# Fitting a minibinder to a surface of hydrocarbon and charge

How do you cover a protein surface where greasy side chains sit right beside charged ones? Leucines, tryptophans and small alanines invite close nonpolar packing, while the arginines and acids among them are costly to take out of water without a partner. That is the problem posed by this largely helical site on a mycothiol-dependent maleylpyruvate isomerase metal-binding domain-containing protein from Pseudonocardiaceae.

The target sequence: MTRGQPPADWTELLSWWDEQLQGMLGELADPAAPAWLPWTRYEQTTRSWARRQAHETAIHRLDAEHALAGSADASAVPSLVFDPEFAADGVDELLAWMLPTRAKWDQFALSGSVLVHAADAGRMWRVVLHPGQPGTIEPVTAAFEADVTVAGTADAVYRRVWGRPSPASVTGDVRLLEPLAAP

The starting minibinder, 67 residues long: MKTLKELMDEYGIDYEEVKKMSFEERRKYRKELAKKVPPMPFNILSDFILLLLDGEEIEEKLWKIIR

Predicted complex (target, then binder):
């Protein structure tokens, strides 16, 4: 038996994809519903899954746009713009929710302070690095003198903290960002 | 192996035209595209079809759930 008839199979596979997408959206529709996540820092609700999926989709769409352009230059995808509130939420998810349990803190012997500033969203975070231990990460309401600062629009900062090409400004001791790489 | 850009060019996928489509138009476009795509490139293109064609709407729907 040979399998030389893929077009019908592909049509069925695409219909299956459409059904899986609608099923996922339905399962996540009530953000207060209990749901298990493998990362204990996260609230154990469907909201956390929806948040994870939203930013996973967004960052991978950015990757796809760069691949389509054939360029990793930060300016290569000018038509993609993330809303400031959404982008700032993605920065917060990484820093305050994902990294505390998923970063490889014990692989770094760095100390110092980091300011992350999503200027158009009015949001800032402070990270204090402790050698070999989890960093202290918290939202802050005022800028401070840091050993390294990542600043720009929420969109730019979002791309930068997720390790993608970005026009965000990085000033100071850039080595202090190494422990904060997205997993 | 071909890059995403090379595959998109090979099958005539015009991102700027697809971006102008509504969600339902993109679903129809995907079904027509499936009639043309050979089996071996499909796994590469299926992720991109979802992300490039529907990703922004998926993000928007999920964001409304979160906020």
């Amino acid at each position: 038996m040979t399998r030389g008839q893929p077009p019908a199979d592909w049509t069925e596979l695409l219909s299956w994809w459409d059904e899986q997408l609608q099923g996922m959206l339905g399962e996540l529709a009530d953000p207060a519903a209990p749901a298990w996540l493998p990362w204990t820092r996260y609230e154990q609700t469907t909201r956390s899954w929806a948040r994870r999926q939203a930013h996973e989709t967004a960052i991978h769409r950015l990757d796809a746009e760069h691949a389509l352009a054939g360029s990793a230059d930060a300016s290569a995808v000018p038509s993609l713009v993330f809303d400031p509130e959404f982008a700032a939420d993605g920065v917060d998810e990484l820093l305050a929710w994902m990294l505390p349990t998923r970063a490889k803190w014990d692989q770094f012997a760095l100390s110092g302070s980091v300011l992350v500033h999503a200027a158009d969203a009015g949001r800032m975070w402070r990270v204090v690095l402790h050698p070999g231990q989890p960093g202290t990460i918290e939202p802050v309401t005022a800028a401070f003198e840091a050993d390294v600062t990542v600043a720009g629009t929420a969109d730019a900062v979002y791309r930068r903290v997720w390790g993608r090409p970005s026009p965000a400004s990085v000033t100071g001791d850039v080595r202090l960002l190494e422990p904060l790489a997205a997993p | 192996m071909k890059t995403l850009k090379e595959l998109m060019d090979e099958y005539g996928i015009d991102y700027e035209e697809v971006k102008k489509m509504s969600f339902e138009e993109r679903r129809k476009y995907r079904k027509e595209l499936a009639k043309k795509v050979p089996p071996m490139p499909f796994n590469i293109l299926s992720d991109f079809i979802l992300l490039l064609l529907d990703g922004e709407e998926i993000e928007e729907k999920l964001w409304k759930i979160i906020r």

All structures and binding outcomes here are computed rather than measured. In the starting complex, the binder's fourth helix supplies most of the contact, with help from the earlier helices and a loop. Each step makes one edit to the best design so far, the incumbent, and is judged against it.

## L to I at position 52

Is this edit affinity-enhancing, affinity-reducing or neutral? Neutral, by prediction. In the binder's fourth helix, L52 rests against the target's A64 and E65. Isoleucine keeps both and reaches target L68, but binder L4 and Y15 let go of that same residue, and binder I65 leaves target L28. The gains and losses may cancel. Leucine stays.

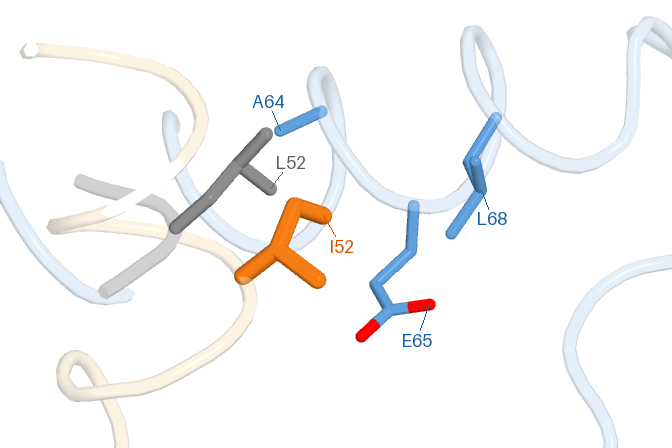
L to I at position 52 beside target A64, E65 and L68, with the old side chain gray, the new one orange and target residues blue. The close-ups each come from a single predicted structure, whose polar contacts are dashed; the description keeps to bonds found in a majority of the models.

## R to W at position 67

Does binding get worse or better with tryptophan at the binder's tail? Worse, the prediction says. R67 only grazes target R47, and tryptophan only grazes target D89. Such faint contacts do not explain the decline, and the edit is dropped.

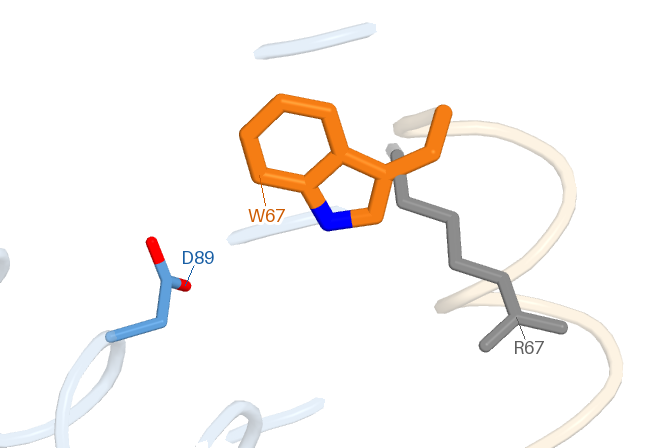
R to W at position 67, with target D89.

## F to E at position 48

Does glutamate here enhance binding? Yes, it is predicted to. F48, in the fourth helix, hardly reaches target A64, whereas glutamate settles against it. Elsewhere, binder V37 and M40 replace P39 on target W10, and binder L50 gains target L13. Binder F42 leaves target L14, and binder R27 loses its salt bridge to target D18.

The benefit may come from this repacking, or from trading an underused greasy ring for a group comfortable in water. E48 joins the incumbent.

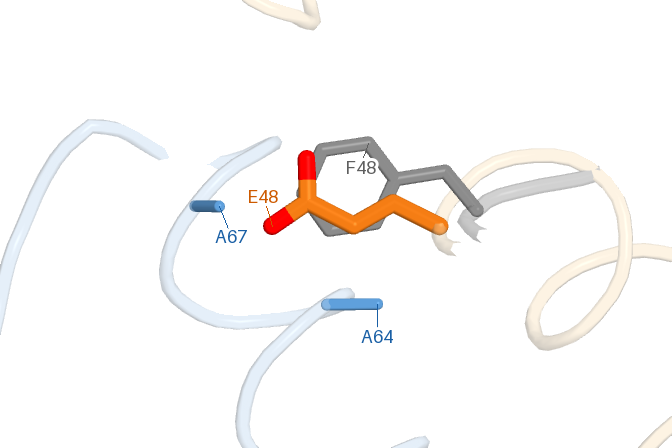
F to E at position 48, with target A64 and A67.

## L to V at position 62

Does this variant bind less or more avidly than the incumbent? Less avidly, as modelled. From the fourth helix, L62 reaches the target's M24, L25, A50, Q53 and A54. Valine keeps the alanines and picks up target L28 but loses the rest. It is shorter and branches close to the backbone, so it probably fills this space less well. Leucine is retained.

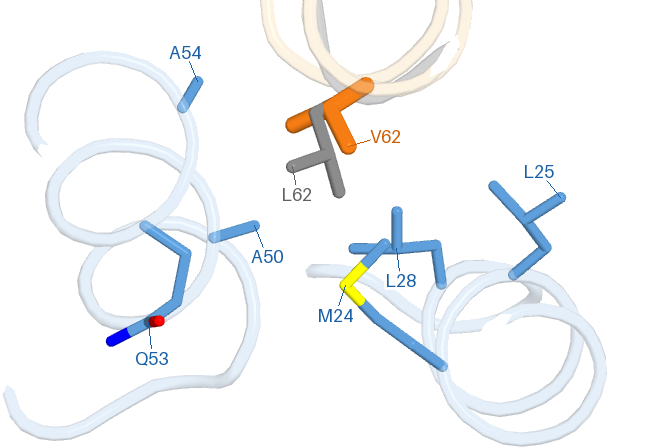
L to V at position 62, with target M24, L25, L28, A50, Q53 and A54.

## I to K at position 66

How should lysine here be classed for affinity? As strongly affinity-reducing, by prediction. At the end of the fourth helix, I66 lies against target R47, A50 and R51 and makes a backbone hydrogen bond to R47. The lysine variant cannot be placed reliably on the target, so its contacts are unknown. Losing a compact nonpolar side chain is a plausible cause. The incumbent stands.

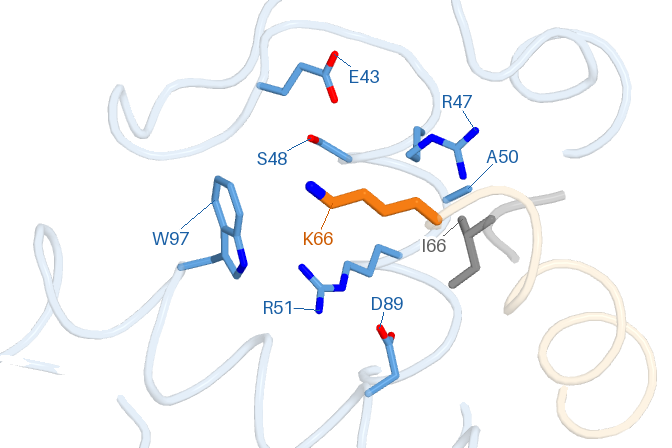
I to K at position 66, laid onto the earlier design's pose, with target residues including R47, A50 and R51.

## I to E at position 66

Is binding worse or better with glutamate in the same place? Far worse, according to the calculation. Again, no trustworthy bound arrangement emerges. An acid might seem a natural partner for the target's R47 and R51, but both charges fare badly. This suggests that the spot needs hydrocarbon, which can lie against target A50 and the nonpolar stems of the arginines. Isoleucine stays.

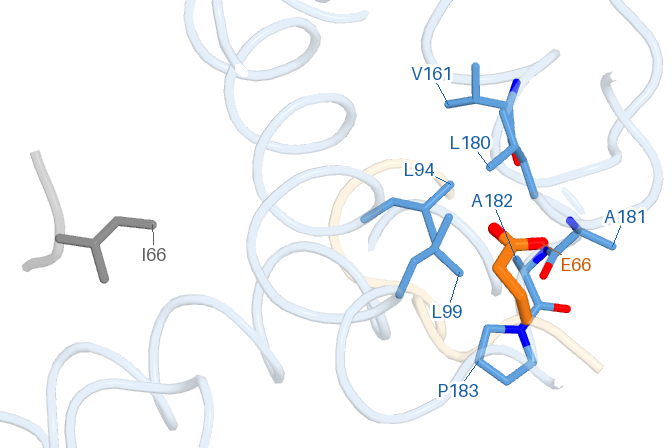
I to E at position 66, laid onto the earlier design's pose, with target residues including L94, L99, V161 and L180.

## W to D at position 63

Does aspartate at this position improve binding? No, predicted binding is about the same. W63, on the fourth helix, spreads over target E85, F86 and D89, while aspartate touches only F86. Other contacts shift, with binder D47 gaining target R3 and binder I58 leaving target W17. Either the large ring contributes little or the shifts compensate. The incumbent keeps W63.

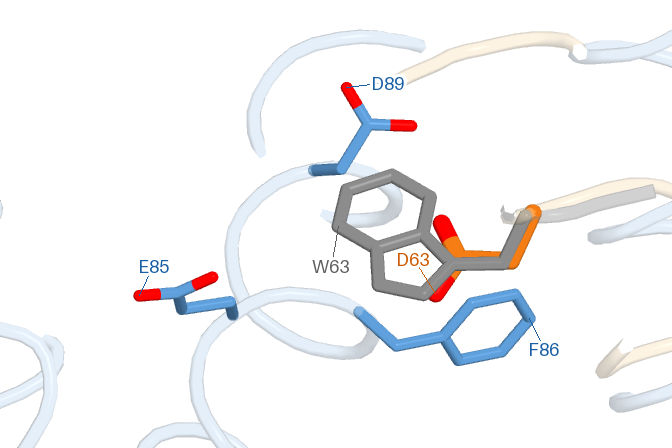
W to D at position 63, with target E85, F86 and D89.

## K to E at position 19

Does this charge reversal make the binder hold less or more avidly? Less avidly, by prediction. K19, in the second helix, hydrogen-bonds to target S79. Glutamate also bonds there, but brings a negative charge close to target E65. That repulsion is the likely cost, even though binder R27 regains its salt bridge to target D18. Lysine remains.

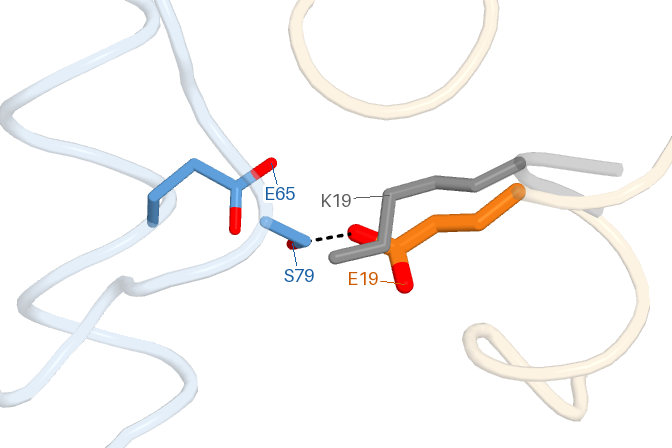
K to E at position 19, with target E65 and S79.

## D to P at position 54

Does proline count as enhancing, reducing or neutral? It sharply reduces predicted affinity. D54 hydrogen-bonds to target W17, while proline makes no lasting contact. Nearby, binder E48, L50 and L51 lose their hold on target A64, L13 and H60, respectively. Proline lacks the backbone NH that a helix relies on, so it probably distorts the fourth helix. The edit is discarded.

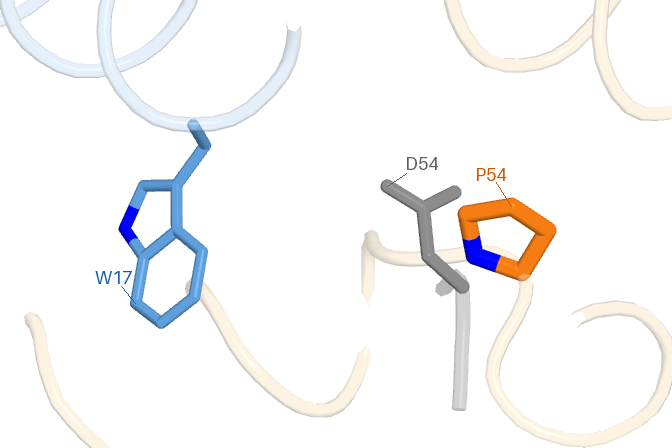
D to P at position 54, with target W17.

## N to M at position 43

Does methionine make binding worse or better? Worse, as computed. Neither side chain keeps steady contact with the target from this loop position. Binder I58 slips off target W17, but the contacts offer no clear link between that loss and the edit. Asparagine stays.

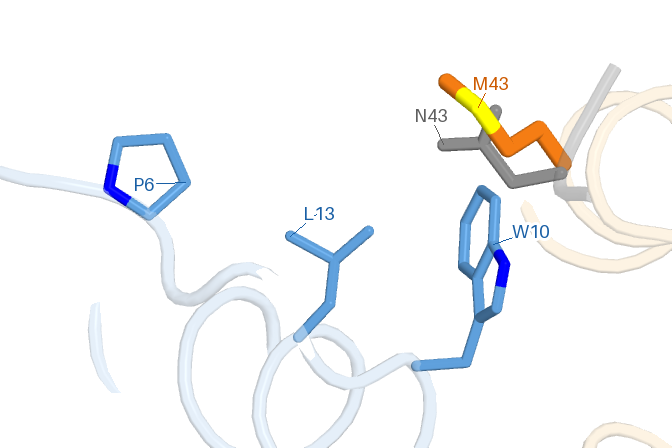
N to M at position 43, with target P6, W10 and L13.

## F to Y at position 42

Does adding a hydroxyl to this ring enhance binding? Yes, modelled binding improves. In the incumbent, the loop residue F42 merely brushes target A8. Tyrosine lies against target R3, P6 and L13 and hydrogen-bonds to R3. A ring with a polar tip seems to suit this mixed patch, although binder I66 loses its packing against target R47. Y42 is carried forward alongside E48.

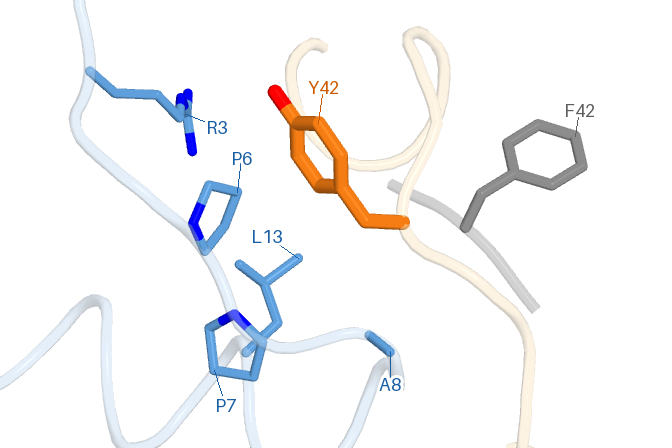
F to Y at position 42, with target R3, P6, P7, A8 and L13.

## I to L at position 65

Does the leucine variant bind less or more avidly? It is expected to bind less avidly. Late in the fourth helix, I65 touches target L28 and P31. Leucine keeps L28 but trades P31 for A29. Since the side chains are isomers, shape presumably matters, though this small exchange does not settle why. Isoleucine is kept.

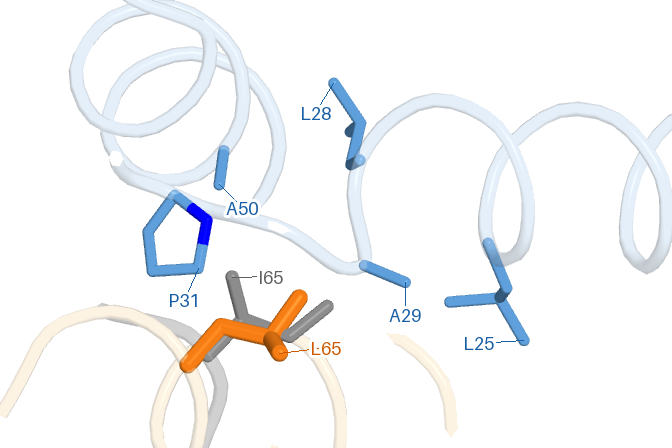
I to L at position 65, with target residues including L28, A29 and P31.

## E to F at position 59

Is phenylalanine here affinity-enhancing, affinity-reducing or neutral? Affinity-reducing, by a wide predicted margin. From the fourth helix, E59 touches target T57, A58 and F86, hydrogen-bonds to the backbone of A58 and forms a salt bridge with target R61. Phenylalanine spreads further, reaching target A54 and F82, but can make neither polar bond. Binder E56 also leaves target R61. Broader packing apparently cannot repay those losses, and E59 stays.

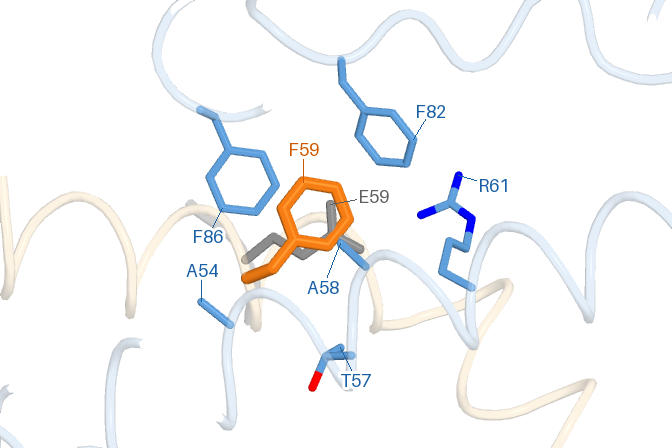
E to F at position 59, with target A54, T57, A58, R61, F82 and F86.

## L to V at position 62, with Y42 in place

Does valine make binding worse or better in the current incumbent? Far worse, the prediction says. As before, it gives up target M24, L25 and Q53, keeps A50 and A54, and gains L28. Short reach is again the likely problem, but the contacts do not explain why the penalty is larger now. Leucine holds its place.

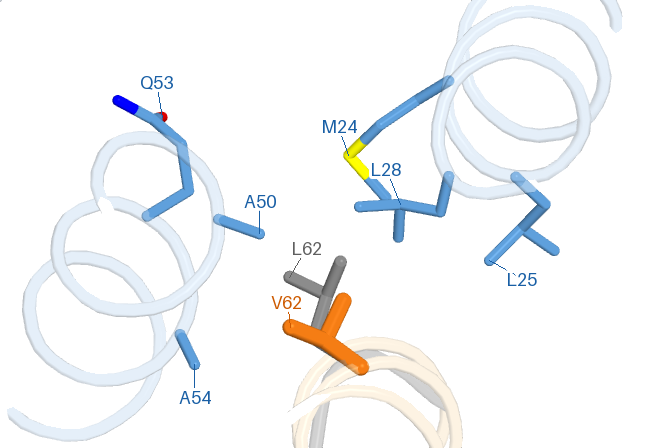
L to V at position 62, with target M24, L25, L28, A50, Q53 and A54.

## E to W at position 59

Does tryptophan here enhance binding? No, it greatly reduces computed binding. It covers the same target residues as phenylalanine and adds L80, but the salt bridge to target R61 and the bond to the A58 backbone vanish again. Binder Y15 and the backbone of binder L51 now hydrogen-bond to that arginine, seemingly a poor substitute for an opposite charge. The incumbent is unchanged.

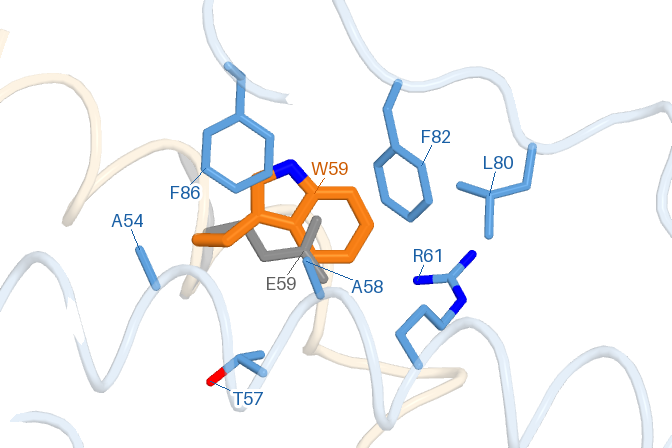
E to W at position 59, with target residues including A58, R61, L80, F82 and F86.

## D to M at position 54

Does the methionine variant bind less or more avidly than the incumbent? More avidly, by prediction. D54 hydrogen-bonds to target W17 but sits near the like charge of target D18. Methionine lies against both, and binder E57 gains target L21, although binder L62 leaves target L25 and binder I65 leaves target P31.

Relieving repulsion while covering the tryptophan probably helps. Methionine also gives up the hydrogen bond, which suggests that proline's trouble lies mainly in the backbone. M54 enters the incumbent.

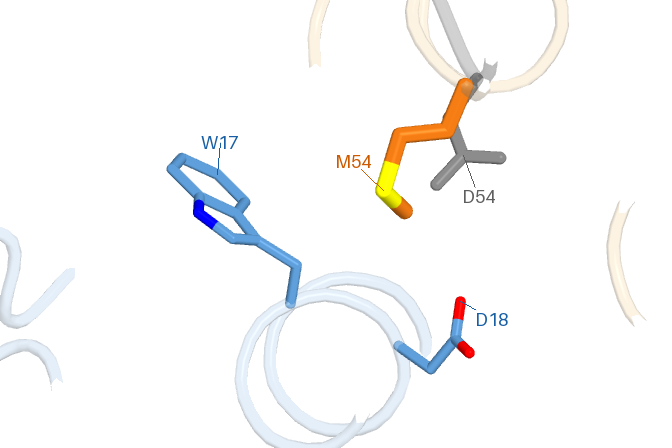
D to M at position 54, with target W17 and D18.

## L to H at position 62

Is histidine enhancing, reducing or neutral for affinity? Strongly reducing, as modelled. L62 nestles among target M24, A50, Q53 and A54, whereas the histidine variant finds no dependable position on the target. A rigid, polar ring is probably a poor match for this mostly nonpolar space. The edit is set aside.

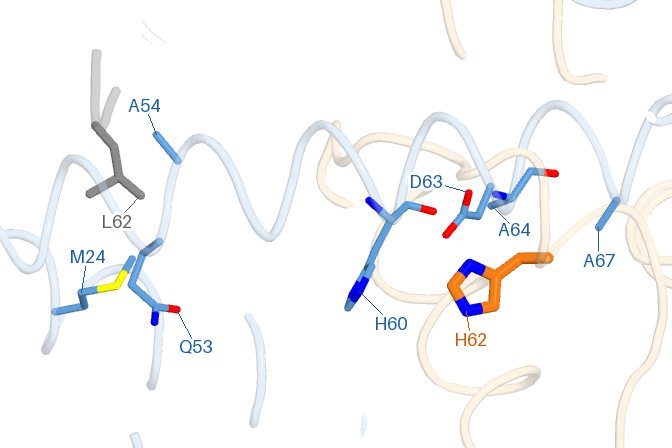
L to H at position 62, laid onto the earlier design's pose, with target residues including M24, Q53 and A54.

## L to F at position 51

Does binding get worse or better with phenylalanine here? Most likely neither, by prediction. In the fourth helix, L51 rests on target H60 and R61. Phenylalanine keeps both and adds target T57, while binder A34 and I65 gain target L14 and P31, respectively. There appears to be room for the ring but no reward for it, so leucine stays.

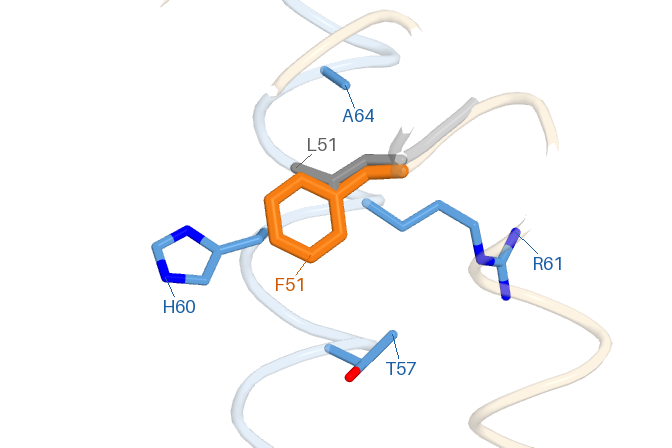
L to F at position 51, with target T57, H60, R61 and A64.

## The resulting design

The best design combines F to E at position 48, F to Y at position 42 and D to M at position 54. It is predicted to bind far better than the starting design, and its interface is modelled with confidence.

Its sequence: MKTLKELMDEYGIDYEEVKKMSFEERRKYRKELAKKVPPMPYNILSDEILLLLMGEEIEEKLWKIIR

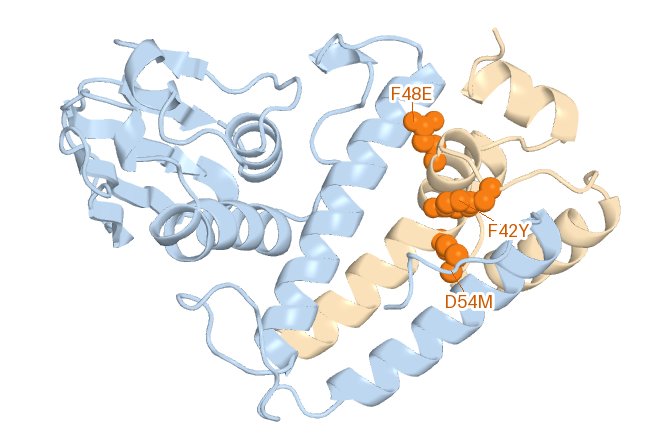
The whole final complex, with the target pale blue, the binder pale orange and the side chains that differ from the start as orange spheres.

## What this target wants from a binder

The predictions favor an interface carried by the fourth helix, with well-fitted nonpolar side chains around a key charge pair. That pair is binder E59 with target R61, and large aromatics are poor replacements for the glutamate even though they touch more residues. Further along, the preferred binder residues are leucine at 62, reaching target M24 and Q53, isoleucine at 65 against target L28, and isoleucine at 66 against target R47, A50 and R51.

The predictions also favor an uncharged, helix-friendly methionine at binder position 54 over target W17 and D18, glutamate at 48 beside target A64, and tyrosine at 42 against target P6 and L13. The tyrosine's hydrogen bond to target R3 is absent from the final model, so its packing may be the more durable feature. Binder positions 51, 52 and 63 each tolerate the one alternative tried.

For predicted binding, the things to avoid are either charge at binder position 66, a shorter side chain or a polar ring at 62, proline at 54, an acid at 19 near target E65, and any trade of the salt bridge at 59 for bulk.